Mutating a nanobody against a Pseudobutyrivibrio PepSY-type protein

The target was a peptidase propeptide and YPEB domain-containing protein from Pseudobutyrivibrio, of which the sequence used may be a single domain.

Target sequence: MKNNFASTFTSFNSLFANMVNRITEEKALRIVLSNLGYSEEEIQYSSVRGTTGEKVYDVKVIADGEAYYYTIDMTTGKCSLKNIVFA

The binder was a 125-residue nanobody (VHH), numbered here sequentially along its chain.

Starting nanobody: QVQLVESGGGSVQAGGSLRLSCAASGTTLSDYAMGWFRQAPGKEREGVAALFPAEGSTYYADSVKGRFTVSLDNAKNTVYLQMNSLKPEDTALYYCAARYISGGGGVSPGSMTYWGQGTQVTVSA

The predicted pose of the binder on its target:
């Protein structure tokens, strides 16, 4: 993780760079599906949520009647399963 | 090659406790995703809990959260399901199941490759 405390310009550009350098929602979903081992054709539902300034996407996938809740780090793609809602 | 053997089932009155065991042979559990499932007469098999041994993470069905706990004994290659505050609704045949973690898929009954033969749990009012 890089910190730059030296300038106001860096602060503004850090917000803009986070917006530009973050992984896409589509890639976040692909990371989750790869972790689960499903193709897009095998899932019943998916959603990806994340806003400007957040550090993670919240990803939900329903497959085989079960809901899987992940977070994906917007910069690194670090994939974390947070909850399973069983059928 | 992988064999799973459940034990520890039995009869208990409501409010009681039981501990189920799932002994695995032919492999190392860290290569697997594990699940506990149950099936009551006339009902479909349902997920109770999941365990990912390599990460040490566990997940529970809402109906058992706070009452059931999954744990792992790596030395014995055995997964446990501690069931506390048992209710008549918990009466079922309980199964442990596993799939290779690298094979992908979820932890639904349809995703599991290896199944034990089950152990009966009966909870009287």
């Amino acid at each position: 993780m890089k910190n730059n405390f030296a300038s106001t310009f860096t602060s503004f550009n850090s917000l803009f760079a986070n917006m530009v350098n973050r992984i896409t929602e589509e890639k976040a979903l692909r990371i989750v599906l790869s972790n689960l081992g499903y193709s897009e054709e095998e899932i019943q539902y998916s959603s990806v949520r994340g806003t400007t300034g957040e550090k993670v996407y919240d990803v939900k996938v329903i497959a085989d009647g079960e809901a899987y809740y992940y977070t994906i780090d917007m910069t690194t793609g670090k994939c974390s399963l947070k909850n399973i809602v069983f059928a | 090659q992988v064999q799973l053997v459940e034990s520890g089932g039995g009869s208990v009155q409501a409010g009681g406790s039981l501990r189920l065991s799932c002994a695995a042979s032919g492999t190392t559990l860290s290569d697997y995703a594990m699940g506990w499932f149950r099936q009551a007469p006339g009902k479909e098999r349902e997920g109770v809990a999941a365990l990912f041994p390599a990460e040490g993470s566990t997940y529970y069905a809402d109906s058992v959260k706070g009452r059931f706990t999954v744990s792992l004994d790596n030395a014995k290659n055995t997964v446990y399901l501690q069931m506390n505050s048992l209710k008549p609704e918990d009466t079922a045949l309980y199964y442990c199941a596993a799939r290779y973690i690298s094979g992908g898929g979820g932890v639904s009954p349809g995703s599991m490759t290896y199944w034990g033969q089950g152990t009966q749990v009966t909870v009287s009012a």

The site on the target ran from a helix ending near Asn35 and Leu36, across a loop and strand carrying Asp64, Glu66 and Tyr68, to a largely hydrophobic stretch from Leu81 to Phe86. The nanobody's CDR3 lay along the first two regions, while CDR2 and the neighboring framework covered the third. Each round tested a mutation on the template, meaning the best design up to that point. All structures and binding effects described here were predicted by computation, and none was measured.

Round 1. P109H replaced a CDR3 proline that only grazed the target's Glu66. Predicted target engagement fell sharply relative to the template, and no reliable binding pose emerged. So slight a contact did not explain the loss, although proline restricts the backbone and may have held the loop in shape.

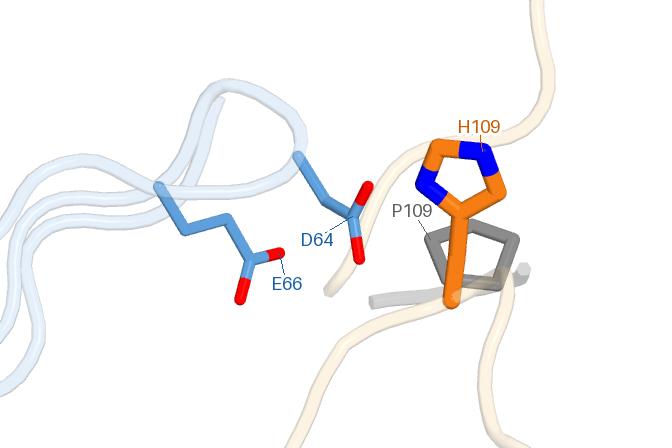
P109H near target Asp64 and Glu66, overlaid on the template's pose, with the old side chain in gray, the new one in orange and target residues in blue. These views use one predicted model apiece and draw its polar contacts as dashes; some don't hold up in repeat predictions, and the text doesn't count them.

Round 2. G105Q added a polar side chain to a CDR3 glycine whose backbone hydrogen-bonded to that of target Leu36. The computed result was a setback. Gln105 paired with the backbone of Asn35 instead and hydrogen-bonded to Tyr70. Binder Ser108 gained bonds to target Tyr38 and Tyr68, but binder Ala50 left Phe86. The added bonds apparently did not repay the loss of the Leu36 pairing and the hydrophobic contact.

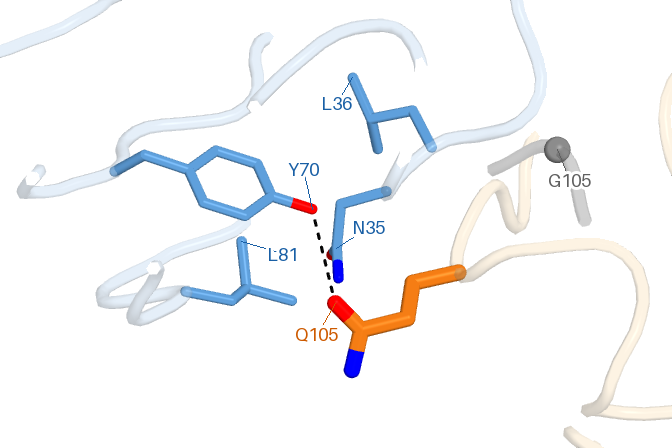
G105Q with target Asn35, Leu36, Tyr70 and Leu81, the template overlaid on the variant's pose.

Round 3. M112K put a charge on a CDR3 residue that had no stable contact with the target. Taken on its own, it appeared to strongly disfavor binding in the prediction, which gave no dependable pose. Interface contacts offered no explanation; the methionine may have supported the loop from within the nanobody.

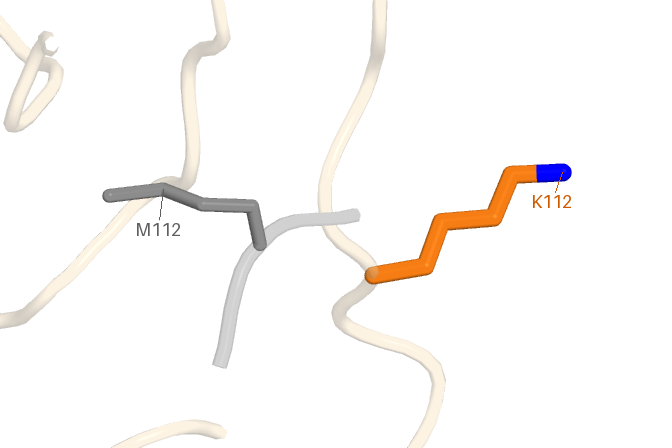
M112K overlaid on the template's pose, with no target residue near enough to draw.

Round 4. S108N enlarged a CDR3 serine that hydrogen-bonded to target Asp64 and rested against Asp64 and Glu66. The variant lost much of its predicted affinity and could not be placed with confidence. Asparagine can also donate hydrogen bonds, so the size and reach of the serine probably mattered as well as its polarity.

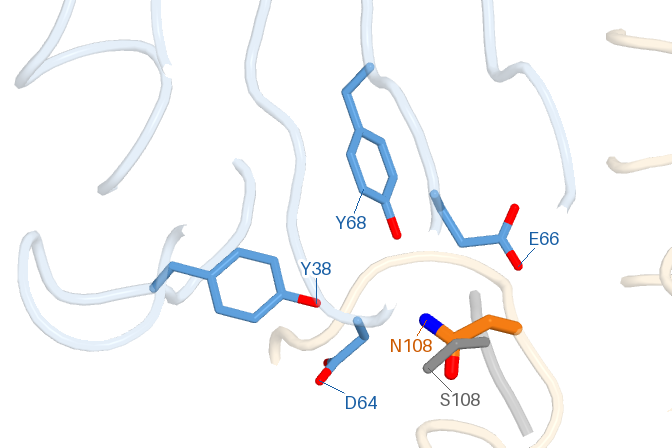
S108N among target Tyr38, Asp64, Glu66 and Tyr68.

Round 5. Y59A removed a CDR2 tyrosine that hydrogen-bonded to the backbone of target Leu81 and packed against Leu81, Asn83, Ile84 and Phe86. Modelled engagement was reduced. Ala59 touched only Ile84, and binder Ala50 and Val107 lost their packing on Phe86 and Ile84, respectively. New contacts formed from binder Ser57 to Leu81, Lys65 to Asn83 and Arg99 to the Leu36 backbone, but they seemed a poor substitute for the broad ring.

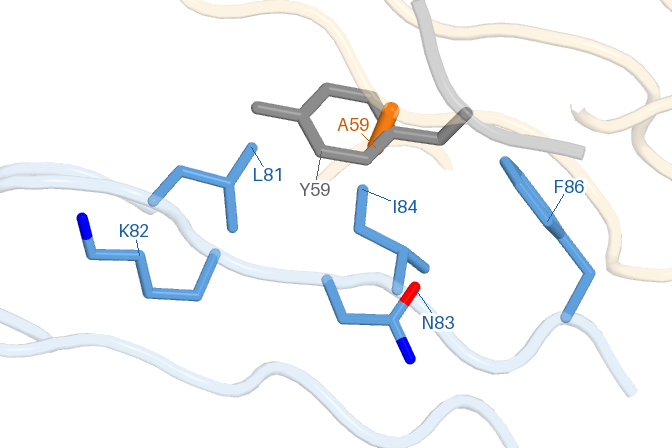
Y59A against the target stretch from Leu81 to Phe86.

Round 6. Y59M exchanged the same tyrosine, with its backbone bond and broad packing, for a flexible hydrophobic side chain. This was a large predicted setback, with no trustworthy pose. Hydrophobicity alone was evidently insufficient, which suggested a need for the flat ring, its hydroxyl or both.

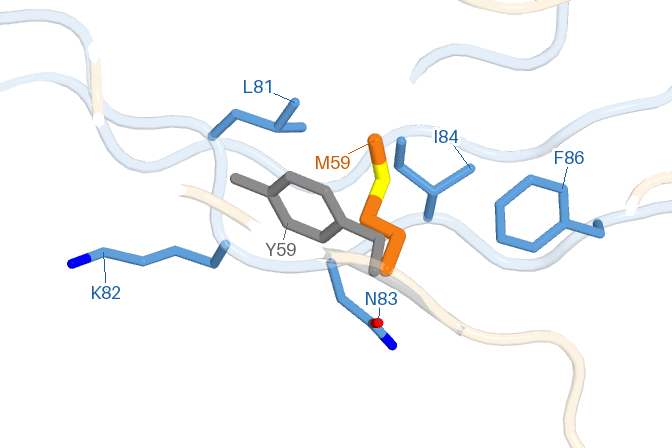
Y59M overlaid on the template's pose, beside target Leu81, Lys82, Asn83, Ile84 and Phe86.

Round 7. G110R placed a long, positive side chain at a CDR3 glycine that made no lasting target contact. By itself, the mutation appeared to favor binding in the model, and the variant became the template. Arg110 lay against target Asp64 and formed a salt bridge with it. The gain probably came from giving an unused position a charge complementary to this acidic part of the surface.

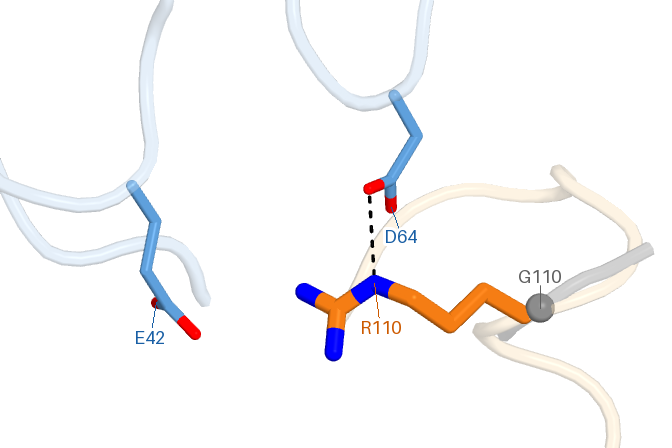
G110R with target Glu42 and Asp64.

Round 8. S108R, made on the G110R template, introduced another arginine in place of the serine that bonded to target Asp64 and packed near Glu66. Predicted affinity dropped steeply, and the pose became uncertain. Although the charge suited the acidic neighbors, the position seemed to lack room for a larger residue, as with asparagine.

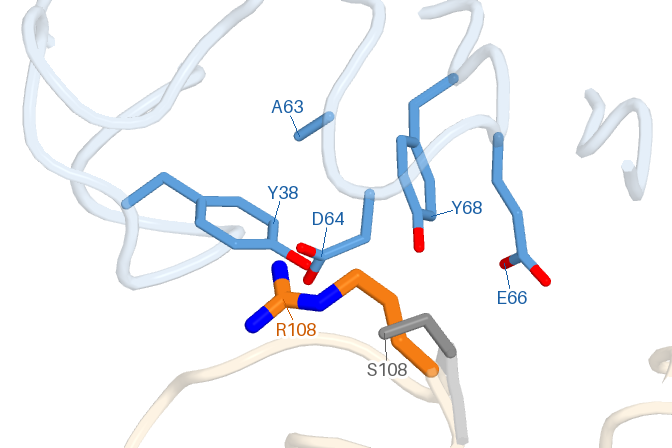
S108R overlaid on the template's pose, near target Tyr38, Asp64, Glu66 and Tyr68.

Round 9. F52M replaced a CDR2 phenylalanine that packed against target Leu81. Computed engagement was greatly reduced. Met52 scarcely reached Leu81, suggesting that a rigid aromatic face covered this leucine better than a thin, flexible chain could.

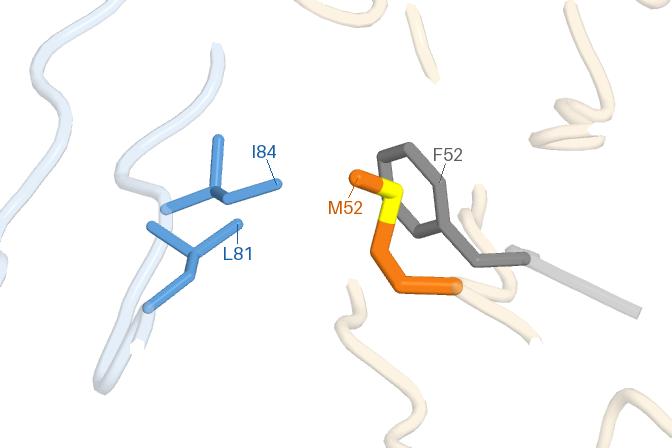
F52M beside target Leu81 and Ile84.

Round 10. G105K changed the glycine whose backbone, in the current template, bonded to target Leu36 and Tyr38. The prediction was an improvement, and G105K + G110R became the template. Lys105 made backbone-to-backbone bonds with both Asn35 and Leu36. Binder Val107 and Ser108 gained bonds to Tyr38, and the Ser108 backbone bonded to Glu66, while binder Tyr59 lost contact with Lys82 and Ser111 lost its bond to Tyr38.

The lysine formed no salt bridge, so the benefit may have come from how the loop settled. Unlike glutamine, it added the Asn35 pairing without giving up Leu36, though the two were tested on different templates.

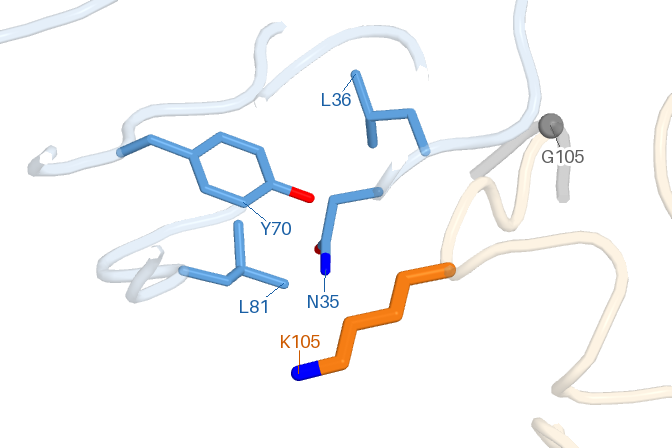
G105K with target Asn35, Leu36, Tyr70 and Leu81, the template overlaid on the variant's pose.

Round 11. G104F put a bulky ring on a CDR3 glycine that brushed target Asn35, Leu36 and Gly37. As a single change, it was predicted to disfavor binding strongly. Phe104 packed on Leu36 and Gly37, and binder Lys105 picked up packing on Leu36 and Leu81. However, the backbone bonds from Lys105 to Leu36 and from Val107 to Tyr38 disappeared. The side chain likely displaced the loop from its close fit against the helix end.

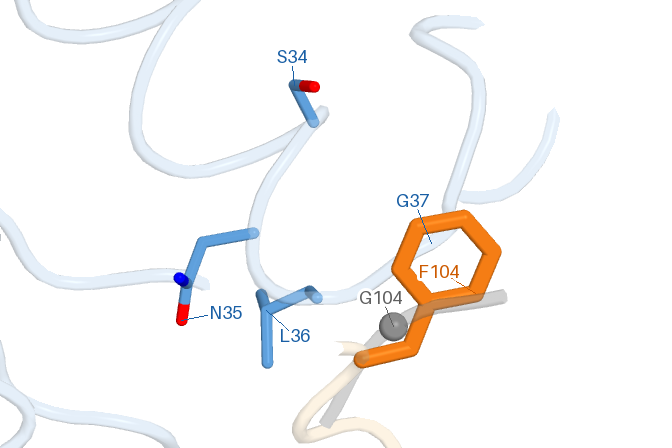
G104F next to target Ser34, Asn35, Leu36 and Gly37.

Round 12. Y59A was tested on the G105K + G110R template, where the tyrosine still bonded to target Leu81 and covered the stretch through Phe86. The variant suffered a large loss of predicted affinity, this time without a credible pose. The changes in CDR3 had apparently not made the CDR2 contact dispensable.

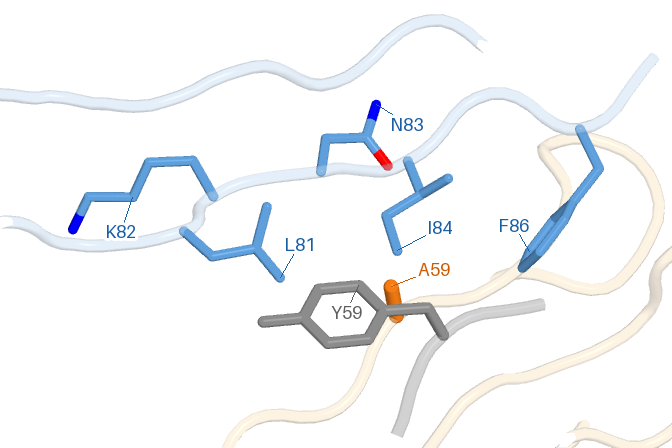
Y59A with target Leu81, Lys82, Asn83, Ile84 and Phe86.

Round 13. S108D gave a negative charge to the serine that now hydrogen-bonded to target Tyr38 and Asp64 and, through its backbone, to Glu66. Expected engagement fell far below the template's, and no pose was well supported. Repulsion from the two acids was plausible, but neutral and positive replacements had also failed. The common explanation was a tight space suited to a small hydroxyl group.

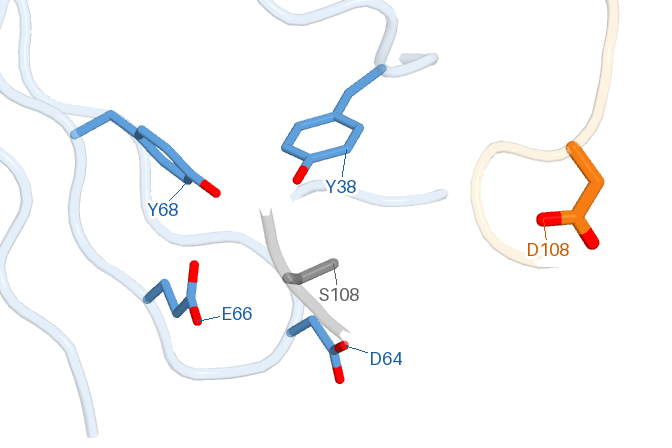
S108D overlaid on the template's pose, among target Tyr38, Asp64, Glu66 and Tyr68.

Round 14. S111M lengthened a CDR3 serine that rested against target Tyr38. The modelled outcome was an improvement, and the mutation joined the template. Met111 also packed on Tyr38. Binder Arg110 gained a second salt bridge, to Glu42, and Arg99 bonded to the Leu36 backbone, while the backbone bonds from Val107 to Tyr38 and Ser108 to Glu66 were lost. Methionine probably suited the aromatic ring better, although the rearranged neighbors may have contributed.

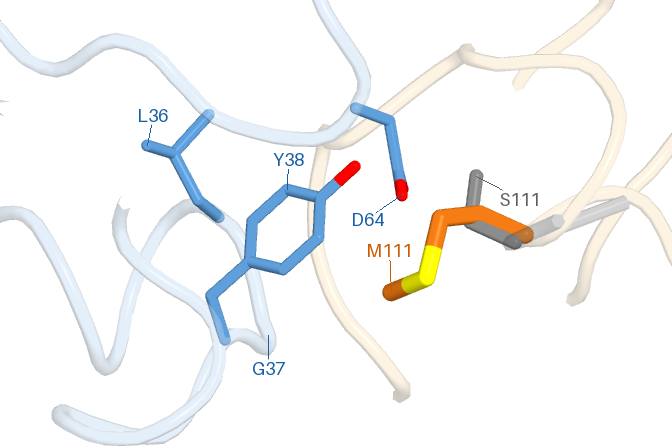
S111M with target Leu36, Gly37, Tyr38 and Asp64.

Round 15. F52Y added a hydroxyl to the CDR2 ring lying on target Leu81. Considered alone, it appeared neutral for predicted binding, and the template kept its phenylalanine. Tyr52 held the Leu81 contact and also reached Ile84, with no clear benefit. Together with the methionine result, this pointed to the aromatic ring as the useful feature.

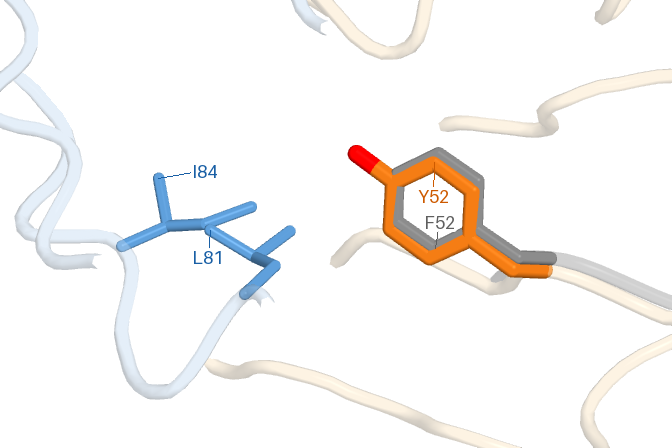
F52Y beside target Leu81 and Ile84.

Round 16. G104D introduced an acid at the glycine that lightly touched target Asn35, Leu36 and Gly37. The variant's computed affinity was much lower, and it had no convincing pose. Since two very different side chains had failed here, the loop probably needed glycine's small size or backbone freedom.

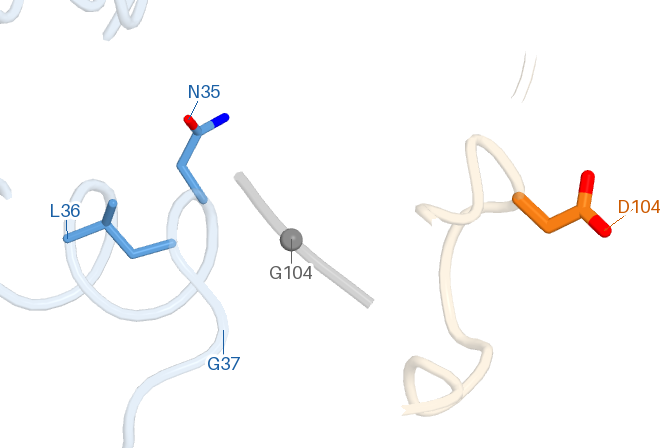
G104D overlaid on the template's pose, near target Asn35, Leu36 and Gly37.

The best design was G105K + G110R + S111M, with all its mutations in CDR3. It was predicted to bind far better than the starting nanobody, and its interface was modelled with confidence.

Final nanobody: QVQLVESGGGSVQAGGSLRLSCAASGTTLSDYAMGWFRQAPGKEREGVAALFPAEGSTYYADSVKGRFTVSLDNAKNTVYLQMNSLKPEDTALYYCAARYISGGKGVSPRMMTYWGQGTQVTVSA

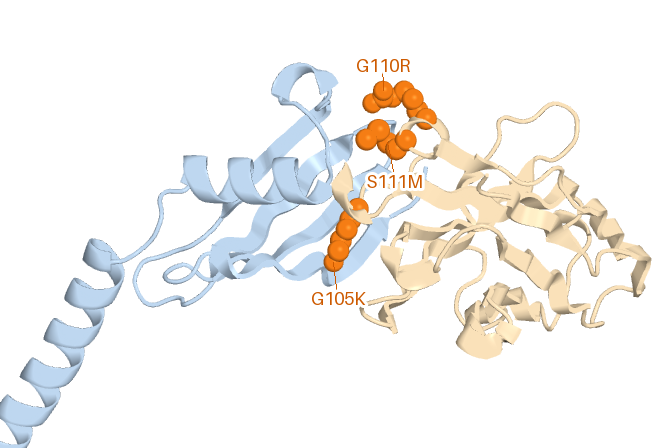
The whole final complex, with the target in pale blue, the nanobody in pale orange and the mutated side chains as orange spheres.

Overall, the predictions favored aromatic cover for the target's Leu81 to Phe86 stretch. That meant tyrosine at binder position 59, bonded to the Leu81 backbone, and phenylalanine or tyrosine at 52, with Ala50 and Ala61 resting on Phe86. At the target's helix end, they favored a closely fitted CDR3 backbone, with glycine at 104, Lys105 pairing with Asn35 and Leu36, and Gly106 and Arg99 also bonding to Leu36. Around target Tyr38, Glu42 and Asp64, they favored a small serine at 108, an arginine at 110 to reach both acids and a methionine at 111 against the ring, while the Val107 backbone held Tyr68.

The predictions argued against removing either CDR2 ring, adding a side chain at 104, placing glutamine at 105 or enlarging Ser108, whatever the charge. They also favored keeping binder Pro109 and Met112, whose replacement was costly even though they made little or no contact with the target.